The target is a translation elongation factor EFTu/EF1A C-terminal domain-containing protein from Paenibacillus.

Target sequence: MKTVGTVKIYFLTADEGGQSIIPVGNFSIPIIFEEDRELINGLWSAVIEFHKSPNTQRDTTADLYLLFHEKEEAPNHLIKPGMKFELTTNRVIAKGIIETSKNK

Starting minibinder: MTDFEKLQKLDIEEIQVFDADDELLDIKKSEIGNIPDLVPEPFVLNLKIDGIWYIIPAGSKAFLSFSNEILEKYPIKNQ

Structure prediction before any mutation:
């Protein structure tokens, strides 16, 4: 099962603890869902596919899905409208919210 | 063989390495296998493969998991 969310993303500035350079192309990155901050479902990578590529904005929109969405344990159920999330490396670099979702 | 040495064998289009201060380091694709000796943790390794940038933090539990996931998605041709 592949659940694809439509998301709004804000890439934090360096002063906010984020990166001075924002991603310009589609990327995969660790994601932490607000409703699973304890990581009960494990830690997963999400793929971000920008609606407008190359991306030039810190405040942007994209499609989001889990890199390994095919695995049974993959938390596709967390990709649902209203779910807030963080994109993280060794620190939080972006925050977002899922607006809609569709199963493929 | 280390995970970094395995990653170096992939068909990597581009690489970026950022240090703890978010500064882009001058690291070449031929040096991926040596990154742990060249760059102190924490750092972030970005690999572009098949048009997708894979952002892999090092110095966190996530790196151990995501390096294996990338190698699962892109099996090494020569072992």
């Amino acid at each position: 099962m592949k659940t694809v969310g439509t998301v709004k993303i804000y890439f934090l500035t360096a002063d906010e603890g984020g990166q001075s350079i924002i991603p310009v192309g589609n990327f995969s990155i660790p994601i932490i869902f607000e409703e699973d901050r304890e990581l009960i479902n494990g830690l997963w990578s999400a793929v971000i596919e920008f609606h407008k590529s190359p991306n030039t904005q810190r405040d942007t929109t994209a499609d989001l899905y889990l890199l390994f969405h095919e695995k049974e344990e993959a938390p596709n159920h967390l990709i649902k409208p209203g779910m807030k999330f963080e994109l993280t490396t060794n620190r939080v670099i972006a925050k977002g919210i899922i607006e809609t979702s569709k199963n493929k | 063989m280390t995970d970094f040495e395995k990653l170096q064998k992939l068909d990597i289009e581009e690489i970026q390495v950022f240090d703890a201060d978010d500064e882009l380091l001058d690291i070449k694709k031929s040096e991926i296998g040596n990154i742990p000796d060249l760059v102190p943790e924490p750092f972030v390794l970005n690999l572009k493969i098949d048009g997708i940038w894979y952002i892999i933090p090092a110095g966190s539990k996530a790196f151990l998991s995501f390096s294996n996931e990338i190698l699962e998605k892109y099996p090494i041709k020569n072992q």

All structures and binding effects here are computed, not measured, and may be mistaken.

## Candidate 1

The binder mutations are Ile15→Met, Asp19→Asn, Asp22→Gly and Ile52→Thr. Asp22 touches target Gln19, hydrogen-bonds to Ser20 and salt-bridges to Arg91; Ile52 rests on target Phe27. The others lack steady contacts.

As a result of these mutations, predicted affinity decreases, and the starting design remains the baseline. No reliable bound arrangement emerges, so losing Asp22's carboxylate is only a possible cause.

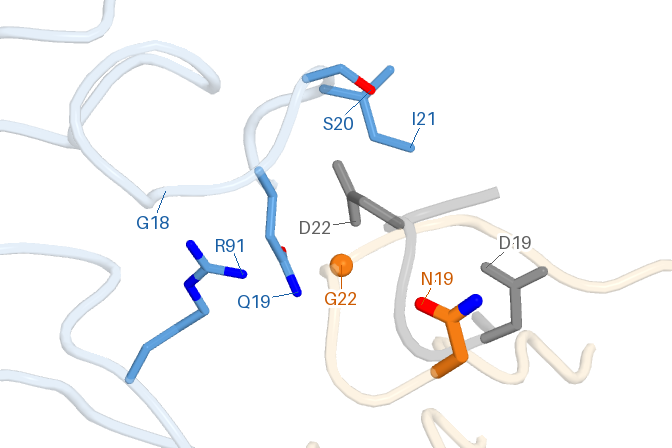
Asp22→Gly and Asp19→Asn near target Gln19, Ser20 and Arg91, with old side chains gray, new ones orange and target residues blue. These views use one predicted model apiece and draw its polar contacts as dashes; the text goes by what most predictions agree on, which may be fewer bonds.

## Candidate 2

Glu72→Gln and Lys73→Ala alter the binder's third helix. Glu72 touches target Phe68 and salt-bridges to Lys71, while Lys73 lies against target Leu67 and Phe68.

The modeled pair appears to impair binding severely. The binder cannot be placed with confidence; removing a charge pair and a long packing side chain could each contribute.

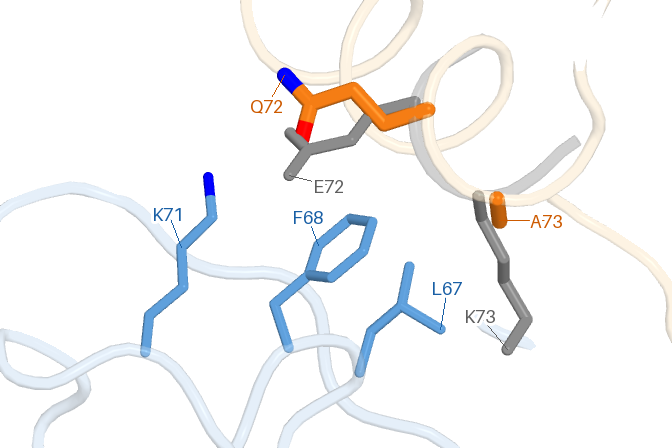
Glu72→Gln and Lys73→Ala beside target Leu67, Phe68 and Lys71.

## Candidate 3

This candidate combines Leu24→Glu, Val44→Phe, Phe66→Met and Ile70→Leu. Val44 meets target Thr89, and Phe66 covers target Pro30, Leu43, Trp44 and Ser45; the others have no steady partner.

Flagging this set: its predicted binding is probably indistinguishable from the baseline, which stays. Met66 keeps only target Pro30, and Phe44 merely grazes the target, suggesting that the broad aromatic contact at position 66 is dispensable.

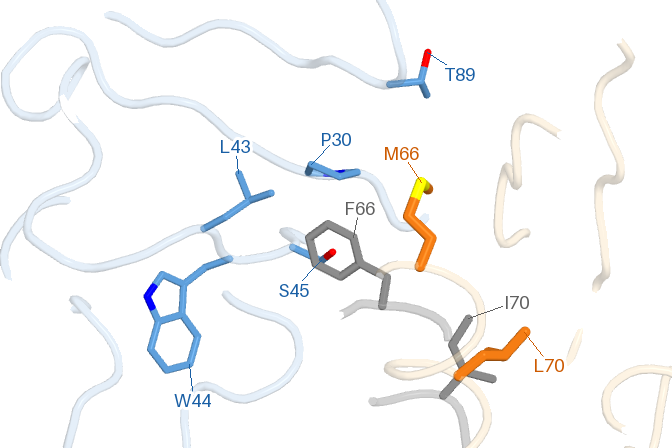
Phe66→Met and Ile70→Leu with target Pro30, Leu43, Trp44 and Ser45.

## Candidate 4

The mutations are Asp22→Ser, Phe43→Ser, Trp53→Asn and Ala58→Ser. Asp22 engages target Gln19, Ser20 and Arg91, and the Phe43 and Ala58 backbones bond to target Asn90. Trp53 pairs with the target backbone at Asn26 and Ser28 and touches Phe27.

Binding after these changes is predicted to be weaker. Asn53 preserves the pairing, but Ser22 bonds only to target Arg91, and the Asn90 bonds disappear. These polar losses may explain the decline.

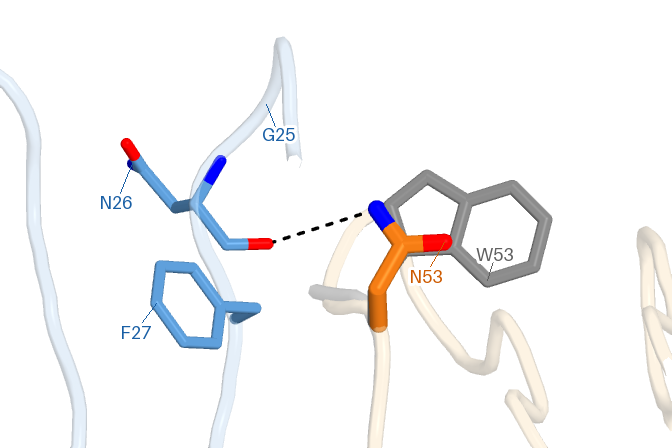
Trp53→Asn beside target Gly25, Asn26 and Phe27.

## Candidate 5

Phe18→Met replaces a ring resting on target Ile21, and Ala62→Val enlarges a residue grazing target Leu43.

As a result, computed affinity falls. Met18 still reaches Ile21, Val62 has no steady partner, and contacts with target Ser20 and Asn90 are lost elsewhere. The binder may be sitting differently.

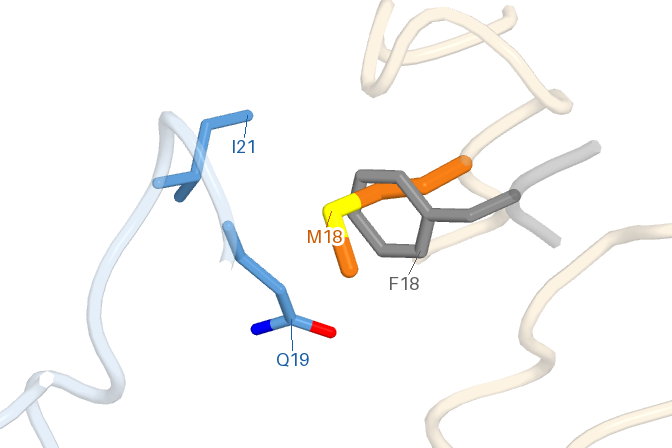
Phe18→Met with target Gln19 and Ile21.

## Candidate 6

Phe18→Val, Phe43→Leu, Trp53→Tyr and Ala58→Ser come together. Phe18 touches target Ile21, Trp53 pairs along target Asn26 to Ser28, and the Phe43 and Ala58 backbones bond to target Asn90.

What is modeled here appears to impair binding. Tyr53 maintains the pairing, but Val18 loses Ile21 and the Asn90 bonds vanish. As in candidate 4, the trouble may lie outside the paired segment.

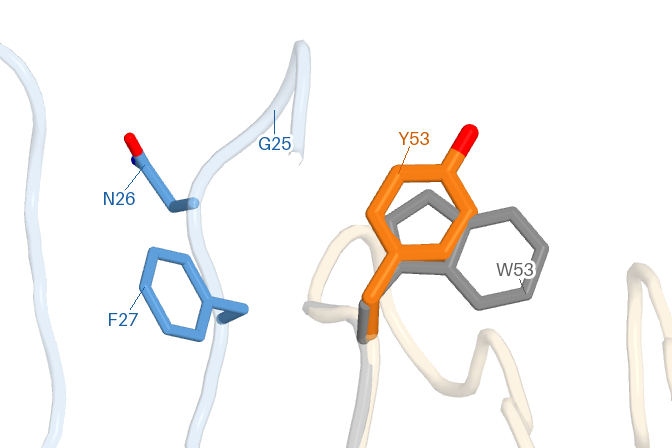
Trp53→Tyr beside target Gly25, Asn26 and Phe27.

## Candidate 7

The mutations are Phe43→His, where the backbone bonds to target Asn90, and Tyr54→Leu, where the residue lies against target Ser28 and Leu67.

Flagging this pair as probably looser than the baseline in the prediction. His43 only brushes Asn90, Leu54 keeps just Leu67, and binder Asp22 releases target Gln19 and Ser20. Reduced packing at position 54 may contribute, though neither mutation is isolated.

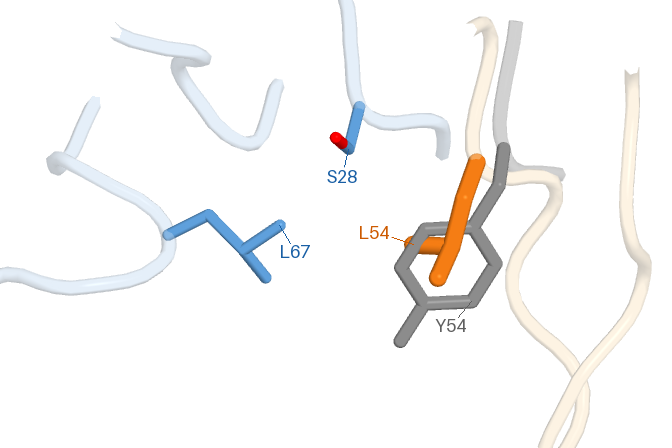
Tyr54→Leu with target Ser28 and Leu67.

## Candidate 8

Glu14→Asp and Lys48→Phe change the binder's first and second strands, at positions without steady target contacts.

Binding after these mutations is predicted to be stronger, and both enter the baseline. Neither new residue engages the target, and binder Asp22 loses a hydrogen bond to target Ser20. The contacts do not explain the gain.

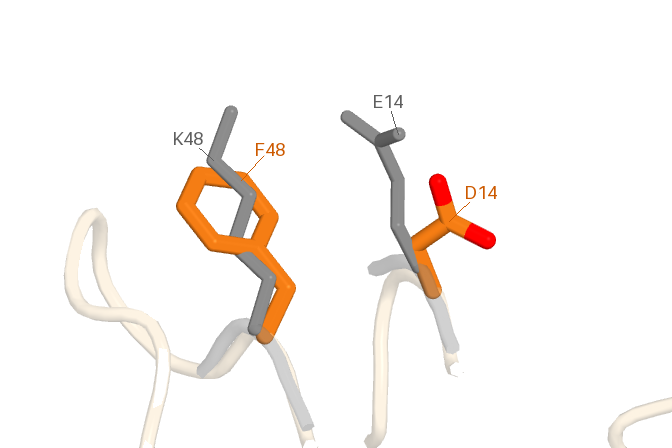
Glu14→Asp and Lys48→Phe, with no target residue near enough to draw.

## Candidate 9

Phe66→Ile and Asn68→Lys sit in the binder's third helix. Phe66 now touches target Pro30 and Leu43; Asn68 has no steady partner.

As a result of the pair, expected affinity decreases. Ile66 retains only Pro30, and Lys68 stays unengaged. Methionine also keeps only Pro30 in candidate 3, without a net penalty, so lost packing alone is an unconvincing explanation.

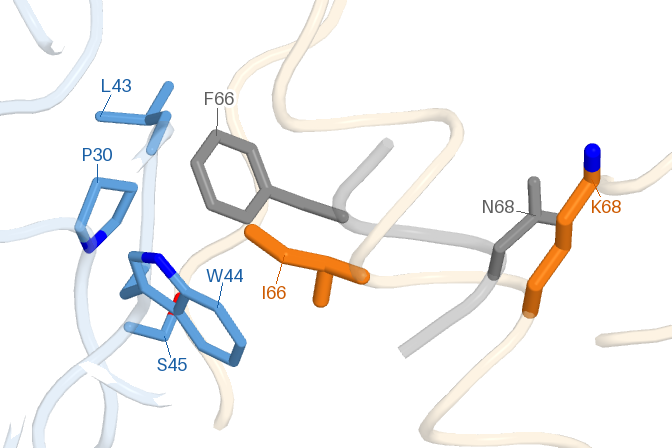
Phe66→Ile and Asn68→Lys near target Pro30, Leu43, Trp44 and Ser45.

## Candidate 10

The mutations are Glu23→Ile, Lys61→Ile, Leu64→Glu and Phe66→Thr. Of the old residues, only Phe66 steadily touches the target, at Pro30 and Leu43.

The modeled combination appears to enhance binding greatly, and all four join the baseline. Ile61 reaches target Leu43 while Thr66 keeps Pro30. Binder Ser60 and Ala62 settle against target Asn90 and Pro30, respectively, and Asp22 regains its bond to target Ser20. Binder Phe43 loses its Asn90 bond, and Pro57 leaves Pro30. The helix and preceding loop may fit more snugly, but no single mutation can take the credit.

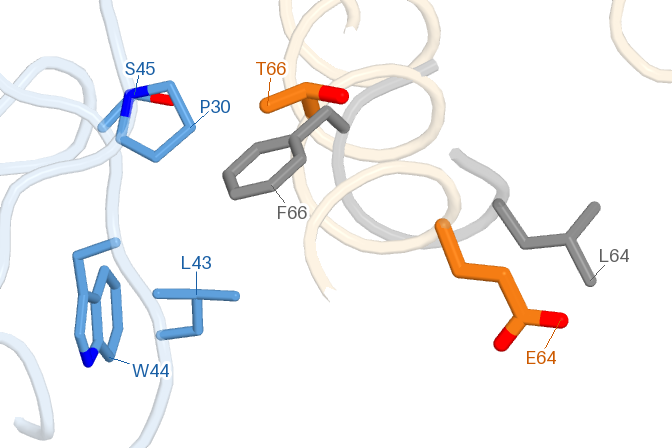
Phe66→Thr and Leu64→Glu near target Pro30, Leu43, Trp44 and Ser45.

## Candidate 11

Glu64→Leu restores the starting residue at a noncontacting position, while Ser65→Ala changes one that grazes target Leu43.

Flagging these mutations: predicted binding is probably looser than the baseline. Ala65 rests on Leu43 and Leu64 stays unengaged, so contacts offer no explanation. Glutamate may suit position 64 better if it faces solvent.

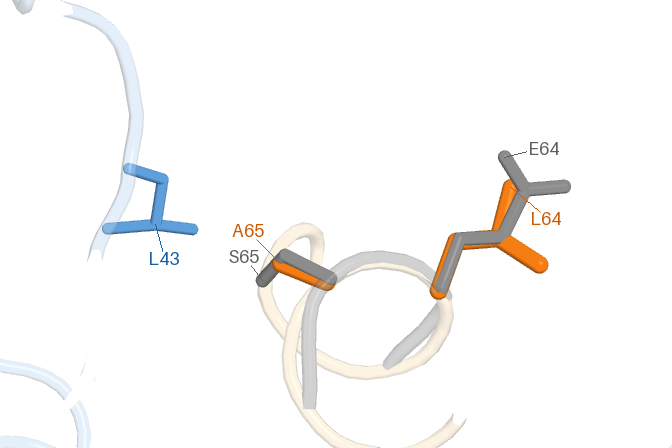
Ser65→Ala and Glu64→Leu with target Leu43.

## Candidate 12

This candidate carries Asp22→Gly, Val44→Ile, Ile52→Thr and Glu69→Asp. Asp22 bonds to target Ser20, Val44 skims target Thr89 and Asn90, and Ile52 meets target Phe27. Glu69 hydrogen-bonds to the backbone and side chain of target Ser45 and lies against Leu67 and Phe68.

Binding afterward is predicted to be much weaker. Gly22, Ile44 and Thr52 still engage target Ser20, Thr89 and Phe27, respectively, but Asp69 keeps only Phe68. Aspartate preserves the charge yet may be too short to reach Ser45.

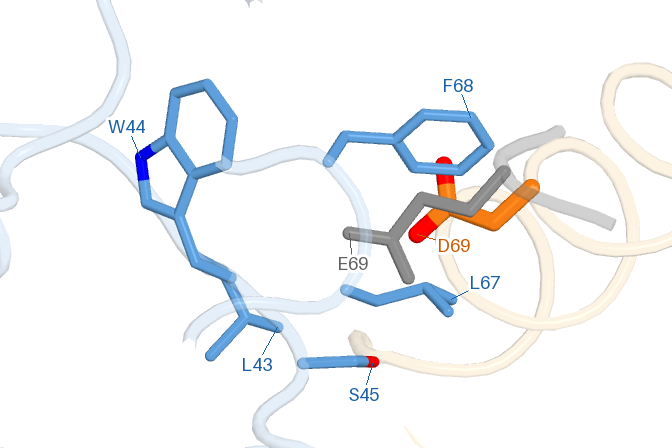
Glu69→Asp beside target Ser45, Leu67 and Phe68.

## Candidate 13

Glu69→Gln changes the partner of target Ser45, Leu67 and Phe68. Glu72→Lys changes a residue touching target Phe68 and salt-bridging to Lys71.

As a result, modeled affinity drops. Both new residues touch Phe68, but Gln69 loses Ser45 and Leu67, and Lys72 puts positive charge near target Lys71. Lost hydrogen bonds and repulsion are both plausible causes.

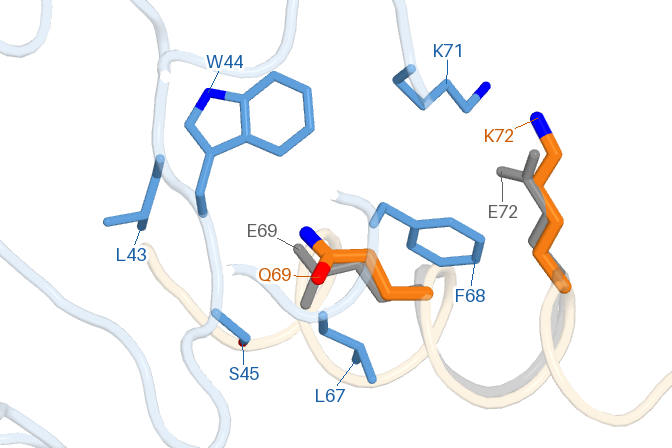
Glu69→Gln and Glu72→Lys with target Ser45, Leu67, Phe68 and Lys71.

## Candidate 14

Gly51→Gln and Ser60→Leu enlarge binder loop residues. Gly51 brushes target Asn26, and Ser60 sits against target Asn90.

What is modeled in this case appears to weaken binding. Gln51 remains marginal, and Leu60 bonds to Asn90 through its backbone. Binder Asp22 and Ala62 lose target Ser20 and Pro30, respectively, suggesting that added bulk shifts the fit.

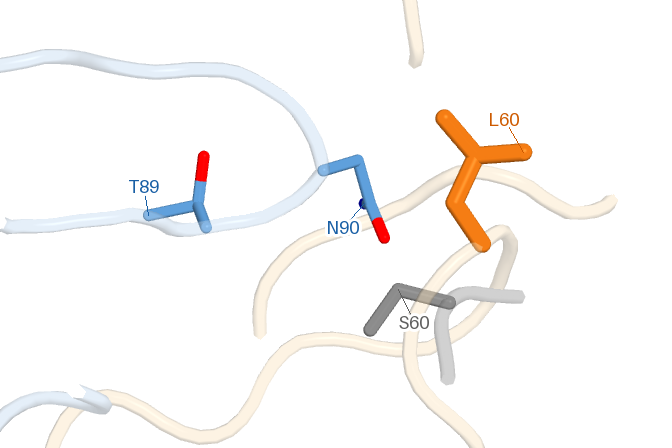
Ser60→Leu beside target Thr89 and Asn90.

## Candidate 15

The mutations are Glu31→Gln, Ile61→Pro, Ser65→Thr and Ser67→Ala. Ile61 rests on target Leu43, which Ser65 grazes; the others lack steady contacts.

Flagging this set as probably level with the baseline in predicted binding; it is not carried forward. Pro61 loses Leu43 while Thr65 gains it, so one contact may compensate for the other.

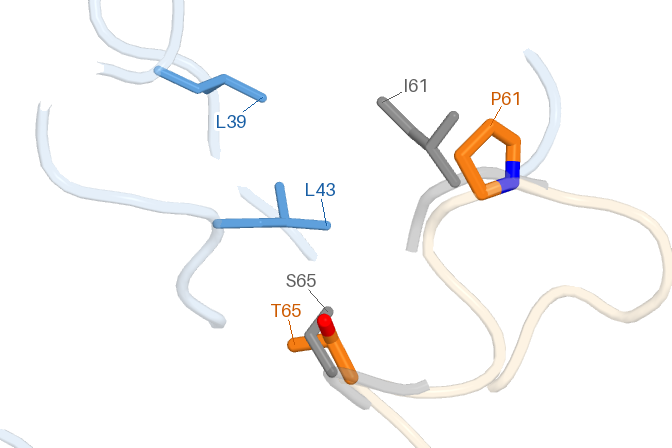
Ile61→Pro and Ser65→Thr with target Leu39 and Leu43.

## Candidate 16

Ile55→Val, Ala58→Arg, Ser65→Asn and Lys73→Gly come together. Ile55 touches target Phe27 and Ile29 while pairing with Ser28, and Lys73 meets target Leu67. Ala58 and Ser65 skim target Asn90 and Leu43, respectively.

Binding after these changes is computed to be far weaker. Val55 keeps the pairing and Ile29 but loses Phe27, Gly73 loses Leu67, and Arg58 and Asn65 add nothing steady. Thinner packing and glycine's tendency to destabilize helices could both matter.

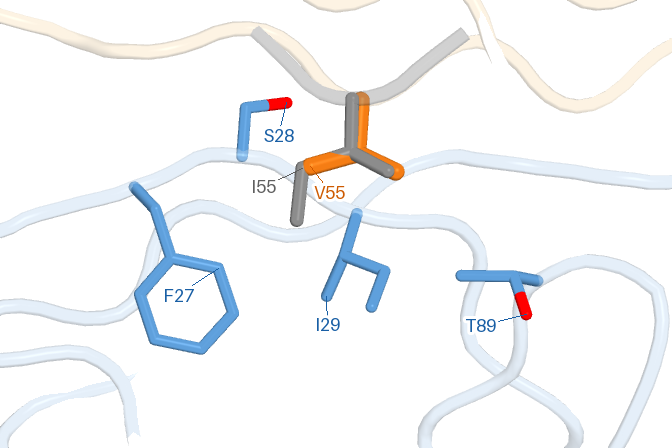
Ile55→Val with target Phe27, Ser28, Ile29 and Thr89.

## Candidate 17

The mutations are Ser60→Arg, Glu69→Asp, Glu72→Asp and Pro75→Glu. Ser60 meets target Asn90; Glu69 engages target Ser45, Leu67 and Phe68; Glu72 meets target Phe68 and Lys71. Pro75 has no steady partner.

As a result, predicted affinity decreases sharply. Arg60 leaves Asn90, Asp69 keeps only Phe68, Asp72 loses the salt bridge, and Glu75 stays unengaged. The shorter acids probably lack reach, although the loop change may also contribute.

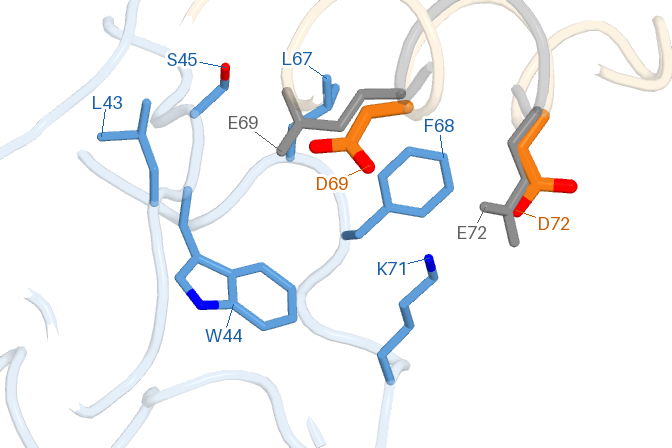
Glu69→Asp and Glu72→Asp with target Ser45, Leu67, Phe68 and Lys71.

## Candidate 18

Phe43→Met changes a residue now only grazing target Asn90. Glu69→Phe replaces the acid that engages target Ser45, Leu67 and Phe68.

The modeled pair appears to impair binding greatly. Met43 remains marginal, while Phe69 touches Leu67 and Phe68 but loses Ser45. Hydrophobic packing seems a poor substitute for glutamate's hydrogen bonds.

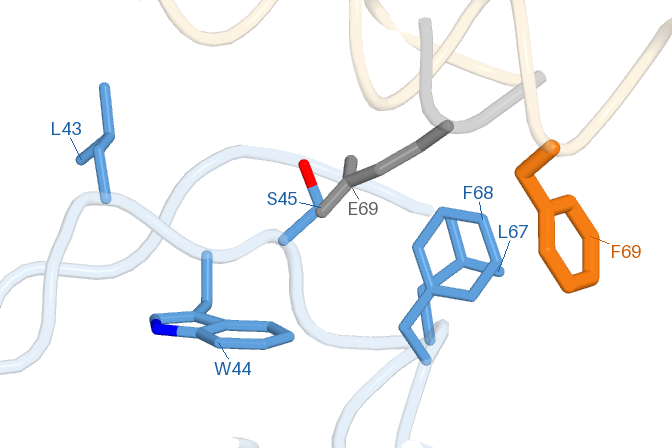
Glu69→Phe beside target Ser45, Leu67 and Phe68.

## Candidate 19

Ile15→Met and Ile70→Leu exchange hydrophobic residues in the binder's first strand and third helix, neither in steady contact with the target.

Flagging this pair: predicted binding is probably indistinguishable from the baseline, which is retained. Neither new residue engages the target, consistent with tolerance of conservative changes here.

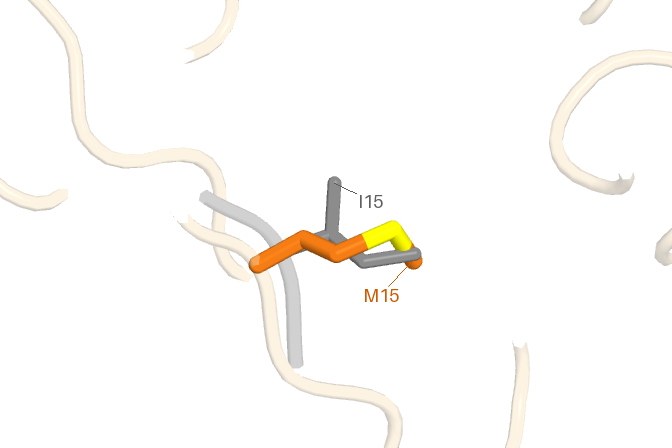
Ile15→Met, with no target residue near enough to draw.

## The resulting design

Candidate 10 is the best overall, with predicted binding far stronger than the start. It carries Glu14→Asp, Glu23→Ile, Lys48→Phe, Lys61→Ile, Leu64→Glu and Phe66→Thr.

Final sequence: MTDFEKLQKLDIEDIQVFDADDILLDIKKSEIGNIPDLVPEPFVLNLFIDGIWYIIPAGSIAFESTSNEILEKYPIKNQ

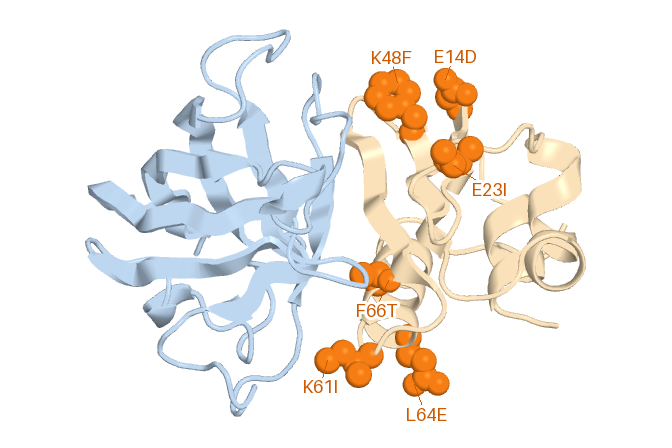
The whole final complex, with the target pale blue, the binder pale orange and side chains that differ from the start as orange spheres.

## What this target wants

The predictions favor a binder strand, residues 52 to 55, whose backbone pairs with target Asn26 and Ser28. Hydrophobic Ile52, Trp53 and Ile55 cover target Phe27, with Ile55 also reaching Ile29, and aromatic Tyr54 meets target Ser28 and Leu67. The pairing survives several substitutions in candidates predicted to be weaker, so it seems insufficient alone.

On the binder's third helix, the clearest preference is glutamate at 69. Aspartate, glutamine and phenylalanine all lose the bonds to target Ser45 and accompany weaker predicted binding, though always alongside other mutations. The models also favor Glu72 opposite target Lys71 and a long side chain at 73 against target Leu67.

Around target Pro30 and Asn90, the favored arrangement uses the binder's small Ser60, Ala62 and Thr66, so a ring at 66 appears unnecessary. Target Leu43 can apparently be covered by either Ile61 or Thr65. Binder Asp22 supplies hydrogen bonds to target Ser20.

The predictions argue against shortening or neutralizing the binder's glutamates at 69 and 72, placing positive charge beside target Lys71, trimming the packing residues at 54, 55 and 73, or adding bulk at 60. They also favor keeping Asp14, Ile23, Phe48 and Glu64, which make no steady target contact and whose individual contributions remain unresolved.